Side-chain changes in a minibinder against ribonuclease VapC

Target, ribonuclease VapC from Actinomycetes: MIVDSSVFLAILLNEPESEQFRELLKENPVAVSAATVAESRIVLQSRGGTRLCDIFEAILIQVNAGVIPVDGNQARLASDAYQRFGRGSGSRARLNYGDCFSYALAITRDEPLLFKGDDFIHTDVRRVPSGR

Starting binder, 84 residues: MSVEERLRAAASPEVFQRVMDAVEEAYRAVERGEDKIDVGFRLNNSQFDIQDELPNSTPADRARAQAIIDVVRDVQKRIAKMPQ

Co-folded model of the target and the binder:
């Protein structure tokens, strides 16, 4: 499964979904875009400094996450996703720049995406089923 | 040099022992069946508690801080391979 930054933020900021997400990360093979890692670290640095980033890296190690490079096909898919689903597009999906790389990886690999919130539910990305 | 040997060289015996005590507790916690993600969080928090008590202004201080980080990172990798 592909994992969006919102999942790692929920775990690290101890949001209500944290325990459910931790179980899903332990039960499934995890892949994360390299762009999602960068986004997650930037946000975590702002929220809790380098210590929060160190904890994030420990989670990636513990779940044996595959960190996937962004290639040209993914870059074009991310750009197209922003045009279709980004802020100012008129879409009910309000993807930011970073969300587009989680989307692009999920589409490129034909894998479901695990995310928190409503930003992706109005896109054509498949969702990770609850409780599996 | 191993990460453990680098820490021994960079830290006082007291600091070295505190780090290794936290590492040993992390392994024992996983062996007792505690969740590996929770154990990893506690190990990082122990690292931070140790670092908060130490100066971090000289090159030697920063080398010690990095040696602690390297040991903890290596232990996280080892824990990841342990049975849950």
């Amino acid at each position: 499964m592909i994992v969006d930054s919102s999942v790692f933020l929920a775990i690290l900021l101890n949001e209500p979904e944290s325990e459910q997400f931790r179980e899903l990360l332990k039960e499934n093979p995890v892949a994360v875009s390299a762009a999602t890692v960068a986004e997650s670290r930037i946000v975590l640095q702002s929220r809790g400094g380098t210590r929060l980033c160190d904890i994030f890296e420990a989670i990636l190690i513990q779940v044996n996450a595959g960190v996937i490079p962004v290639d040209g096909n993914q870059a074009r898919l991310a750009s197209d996703a922003y045009q279709r689903f980004g802020r100012g597009s008129g879409s009910r999906a309000r993807l930011n720049y970073g969300d587009c790389f989680s989307y692009a990886l999920a589409i490129t690999r034909d894998e479901p995406l695990l995310f928190k919130g409503d930003d992706f539910i109005h896109t054509d990305v498949r969702r990770v089923p609850s409780g599996r | 040099m191993s990460v453990e040997e680098r820490l021994r060289a960079a830290a006082s015996p007291e600091v070295f022992q505190r780090v290794m005590d936290a590492v040993e507790e992390a392994y024992r916690a996983v062996e007792r069946g505690e969740d590996k993600i929770d154990v990893g969080f506690r190990l990082n928090n122990s690292q931070f508690d140790i670092q908060d008590e130490l100066p971090n202004s000289t090159p030697a201080d920063r080398a010690r801080a990095q040696a602690i980080i390297d040991v903890v990172r290596d232990v996280q990798k080892r824990i990841a391979k342990m049975p849950q």

The site was a helical surface where the target's hydrophobic I55, A58, I59, I61 and V63 lay among charged R22, K26, R51 and D54 and polar Q62. The binder met it mainly with helices 3 and 4. All structures and effects on binding described here were computed, not measured. Each candidate was made from the template, the best design so far, and compared with it.

1. N44V replaced a helix 3 asparagine that rested against target I55. In the template, it was predicted to be unfavorable to binding. No reliable bound model emerged, so contacts could not explain why.

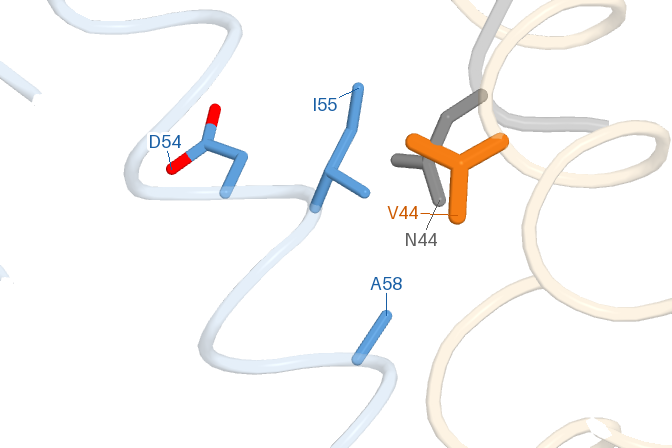
N44V near target D54, I55 and A58, with the old side chain gray, the new one orange and target residues blue. Here and below, any dashes link polar atoms that lie close in one sampled model; the text follows the consensus of the predictions, so the two can differ.

2. I79Q altered a helix 4 residue that grazed target Q62. Predicted binding became neither stronger nor weaker, and the template stayed. The glutamine made no lasting contact. Binder Q76 lost its hydrogen bonds to Q62, perhaps offset by a new salt bridge between binder R73 and target D54.

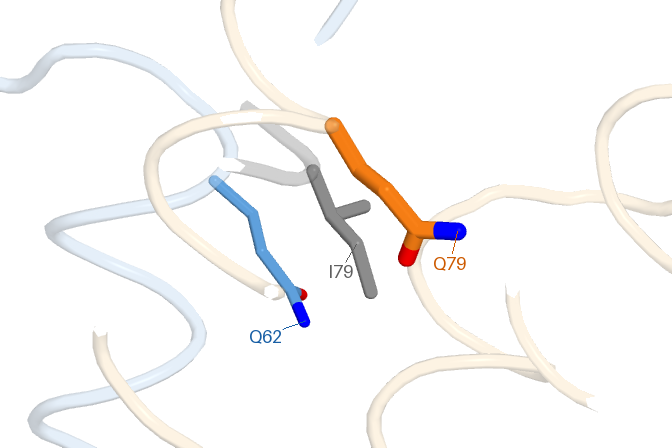
I79Q beside target Q62.

3. F48H exchanged a helix 3 ring lying against target R51 and I55. The variant was predicted to bind better and became the template. Histidine packed against target T50 and R51 and hydrogen-bonded to D54, while binder N45 gained hydrogen bonds to R51. A polar ring probably suited this charged patch.

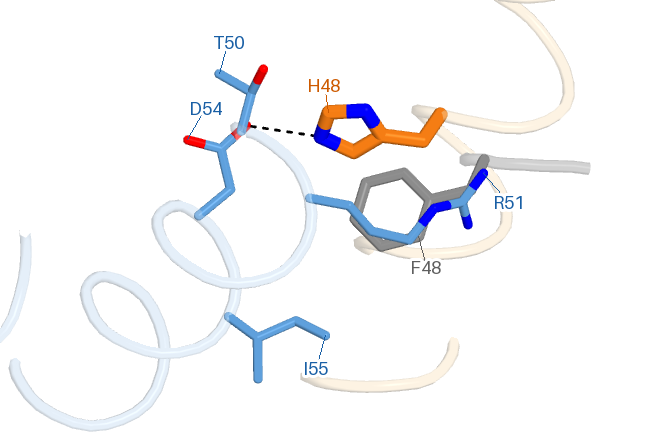
F48H with target T50, R51, D54 and I55.

4. N44Y/N45Y replaced asparagines that hydrogen-bonded to the target's D54 backbone and R51, respectively. The pair sharply diminished predicted affinity. No dependable pose was found; two large rings may have crowded the interface.

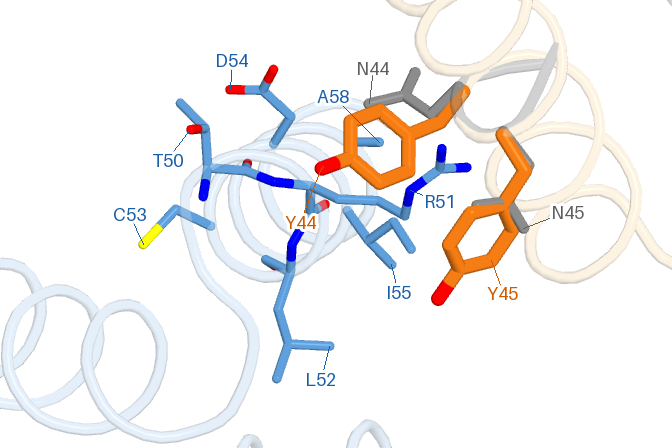
N44Y/N45Y laid onto the template's pose, near target R51, D54 and I55.

5. D52L removed a helix 3 salt bridge to target R51. Taken on its own, it appeared to disfavor binding in the model. Leucine only brushed the arginine, suggesting that the negative charge had been useful.

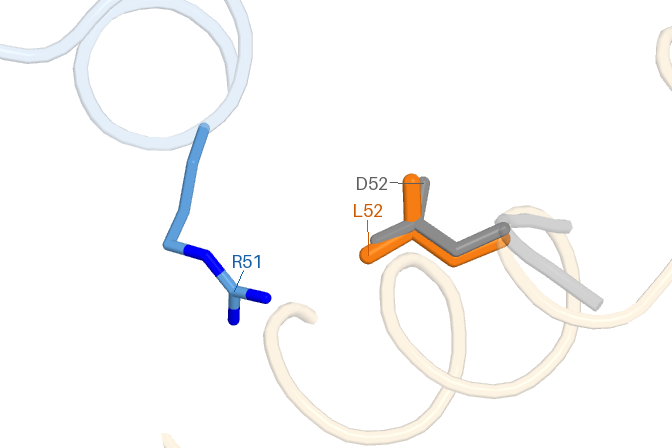
D52L beside target R51.

6. N44V returned, now in the H48 template, where the asparagine touched target D54 and hydrogen-bonded to its backbone. Predicted affinity improved greatly, and the change was kept. Valine packed against target D54 and I55, binder I37 reached target V63, and binder A80 gained a backbone hydrogen bond with target Q62. Only F48H distinguished this from candidate 1, so the histidine, one helical turn away, may have seated the helix where valine could fit.

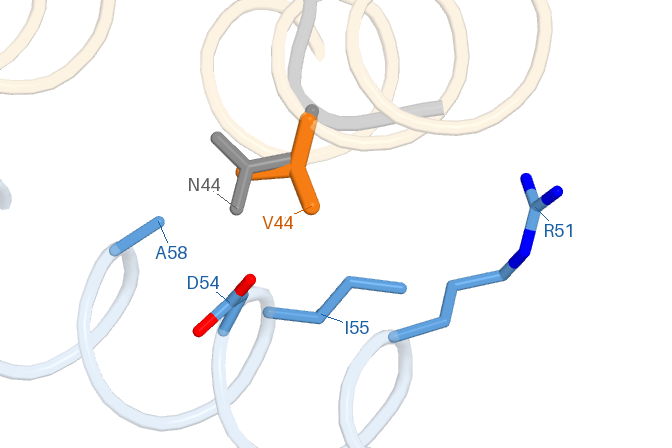
N44V with target R51, D54, I55 and A58.

7. Q76N shortened a helix 4 side chain that lay against target I61 and hydrogen-bonded to Q62. In the model, it seemed unfavorable to binding. Asparagine kept those hydrogen bonds but lost I61, and the new contacts of binder I37 and A80 disappeared. Glutamine's extra reach probably mattered.

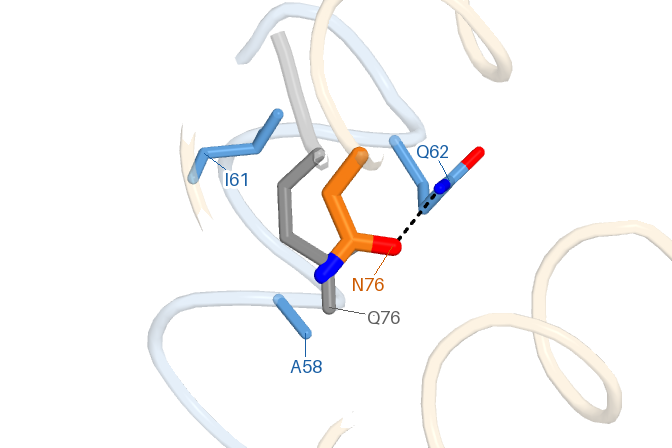
Q76N with target A58, I61 and Q62.

8. K36T changed a helix 3 lysine that skimmed target Q62. The expected effect was neither stronger nor weaker binding, and the change was not kept. Threonine packed against Q62 and hydrogen-bonded to it and target K26, a reminder that added contacts need not improve a design.

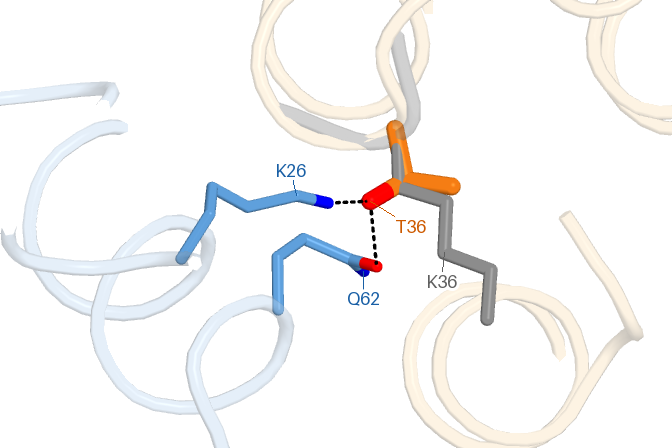
K36T with target K26 and Q62.

9. G40Y/F41I altered helix 3, where glycine lightly touched target A58 and phenylalanine covered I55 and I59. The variant was predicted to bind far worse. Tyrosine engaged target A58 and Q62, isoleucine held only I55, and binder I37 lost target K26 and V63. Added bulk may have shifted the helix, though neither change was tested alone.

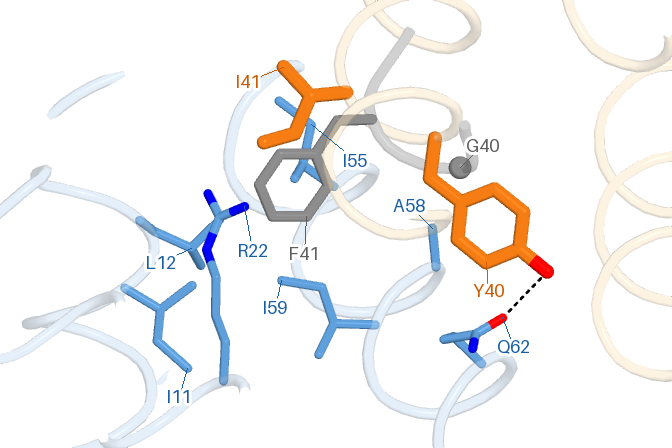
G40Y/F41I with target I55, A58, I59 and Q62.

10. I37Y/I79L replaced one isoleucine nestled against target R22, K26 and V63 and another that grazed Q62. Together they greatly diminished computed affinity. Tyrosine traded R22 for target I59, leucine made no stable contact, and binder Q76 and A80 lost their backbone hydrogen bonds with Q62. Either change could have unsettled helix 4.

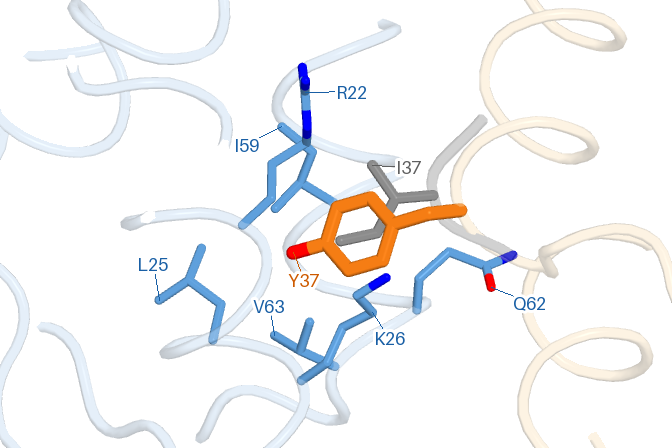
I37Y with target R22, K26, I59 and V63.

11. F41E/Q76W changed the binder's contacts with target I55 and I59 and with I61 and Q62, respectively. Taken together, they were predicted to disfavor binding. Glutamate formed a salt bridge with target R22, but binder D35 lost its own. Tryptophan spread across target D54, E57, A58 and I61, giving up the side-chain hydrogen bond to Q62. The gains apparently did not cover the losses.

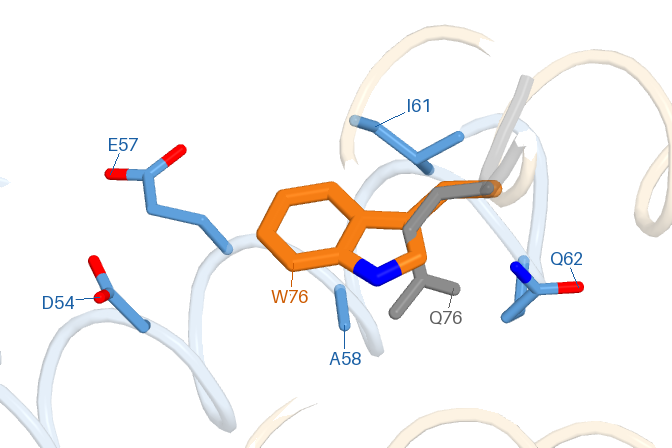
Q76W with target D54, E57, A58, I61 and Q62.

12. V44S put a small polar residue where valine met target D54 and I55. Predicted affinity fell far below the template's. Serine retained only I55, and binder I37 slipped off target R22. Valine's branched, nonpolar shape probably filled this space better.

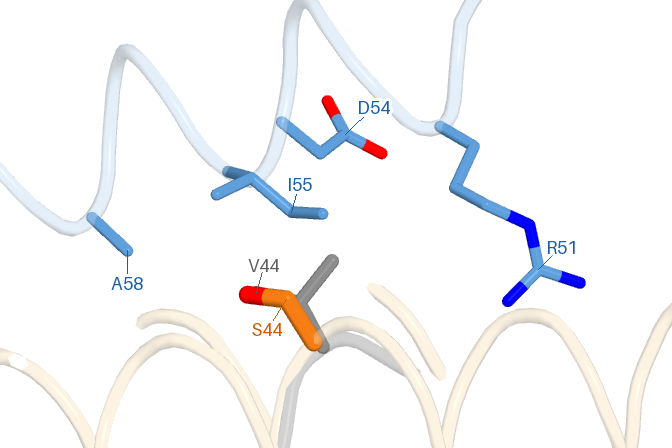
V44S with target R51, D54, I55 and A58.

13. N45Q lengthened the helix 3 amide that hydrogen-bonded to target R51. In the template, it seemed highly unfavorable to modelled binding. Only the backbone hydrogen bond survived, and binder I37 and A80 lost contacts too. The longer side chain likely misplaced its amide.

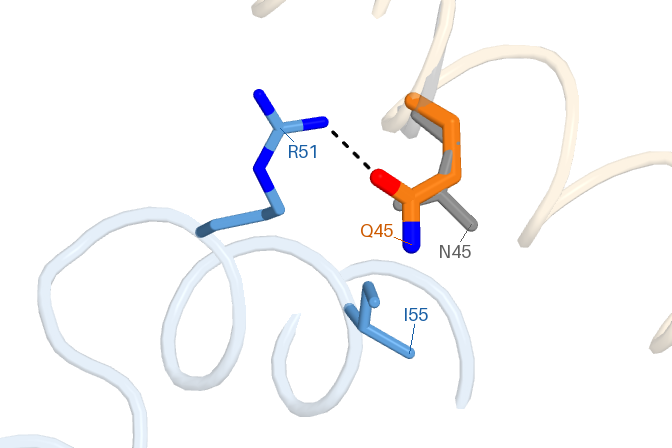
N45Q with target R51 and I55.

14. I37V/V44R trimmed the residue against target R22, K26 and V63 and enlarged the one against D54 and I55. The predicted effect was much weaker binding. Valine kept only K26, while arginine merely brushed target D54, A58 and I61, forming no salt bridge. Poorer packing at either position could have been responsible.

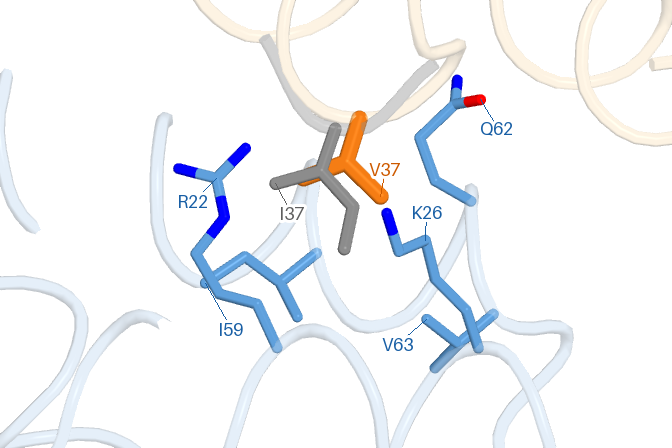
I37V with target R22, K26 and V63.

15. A80I enlarged a helix 4 alanine that sat against target I61 and Q62, with a backbone hydrogen bond to the latter. The variant was expected to bind far worse. Isoleucine kept the packing, but that bond and the side-chain bond from binder Q76 to Q62 vanished. Its bulk probably held the helix too far away.

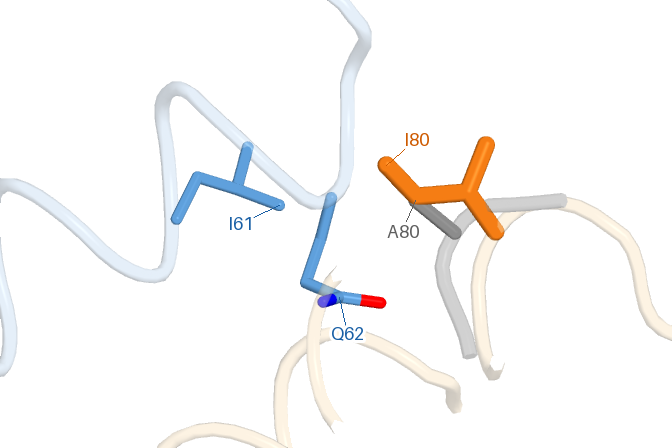
A80I with target I61 and Q62.

16. F41T/I69H replaced the ring over target I55 and I59 and a helix 4 residue with no regular target contact. The pair enhanced predicted affinity and entered the template. Threonine kept I55, histidine just reached target D54, and binder Q76 regained target A58. These modest shifts did not clearly explain the gain, and neither change could be credited alone.

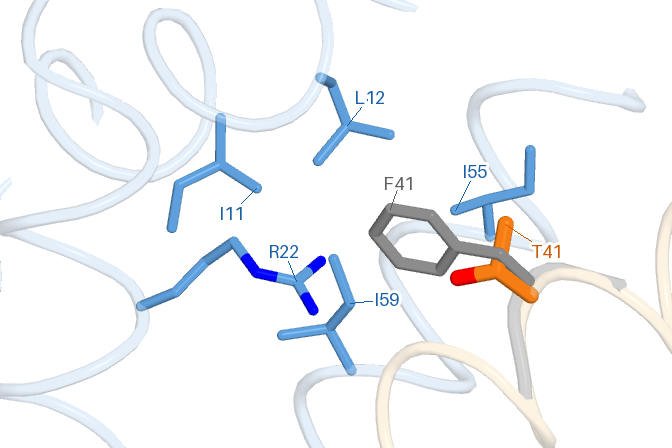
F41T with target R22, I55 and I59.

17. A80P replaced the alanine beside target I61 and Q62 with proline. On its own, it appeared to disfavor computed binding. The packing there remained, but the backbone hydrogen bond was lost, as with isoleucine, and binder K36 came away from Q62. Proline may have distorted the end of the helix.

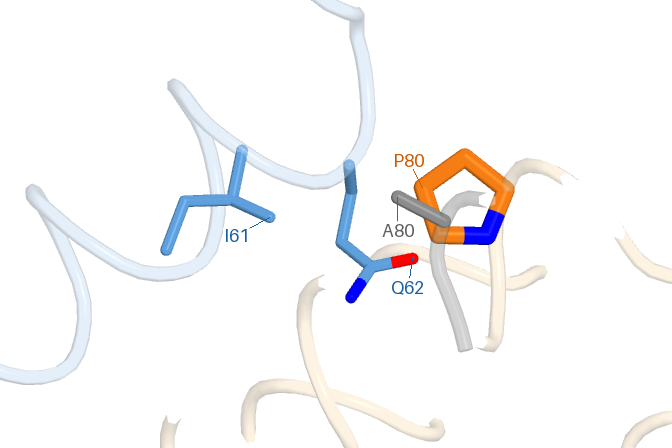
A80P with target I61 and Q62.

18. R28D reversed a charge on helix 2, at a position without persistent target contact. Predicted affinity was retained, and the template stayed. Aspartate also made no steady contact, presumably lying too far from the site to matter.

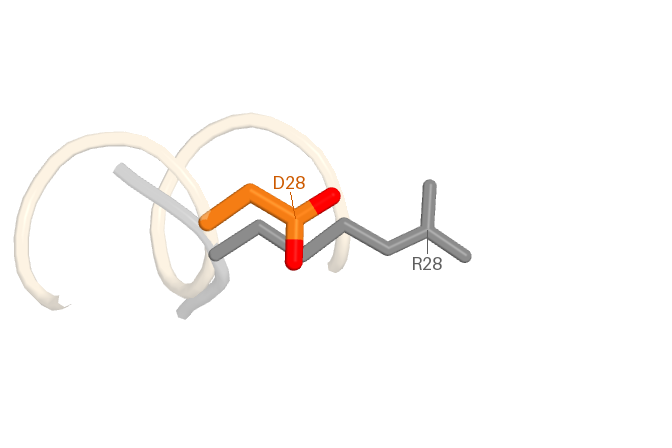
R28D, with no target residue close enough to draw.

The best design was candidate 16, carrying F41T/N44V/F48H/I69H. It had a confidently modelled interface and was predicted to bind far better than the start.

Its sequence: MSVEERLRAAASPEVFQRVMDAVEEAYRAVERGEDKIDVGTRLVNSQHDIQDELPNSTPADRARAQAIHDVVRDVQKRIAKMPQ

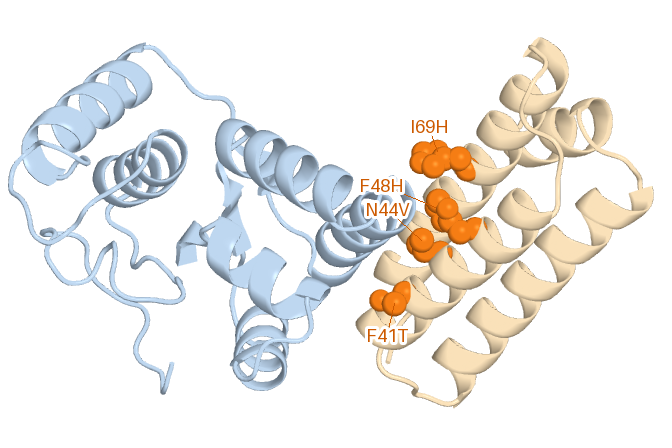
The final complex, with the target pale blue, the binder pale orange and side chains that differ from the start as orange spheres.

The predictions favored a binder that met target R51 and D54 with polar partners: N45 and H48 for hydrogen bonds, and acidic D49 and D52 for salt bridges to the arginine. At the other end of helix 3, binder D35 and D38 paired with the target's basic R22 and K26 patch. They also favored medium-sized, branched hydrophobic side chains at binder I37 and, once H48 was present, V44. Binder position 41 did not need a ring, at least with threonine there and H69 accompanying it. On helix 4, glutamine at 76 and a small alanine at 80 best suited target I61 and Q62.

The changes to avoid in the binder, by these predictions, were serine at 44, longer or shorter amides at 45 and 76 respectively, leucine in place of the acid at 52, and bulk or proline at 80. Large side chains at 37, 40, 44, 45 and 76 also fared poorly, although they were tried only alongside other changes.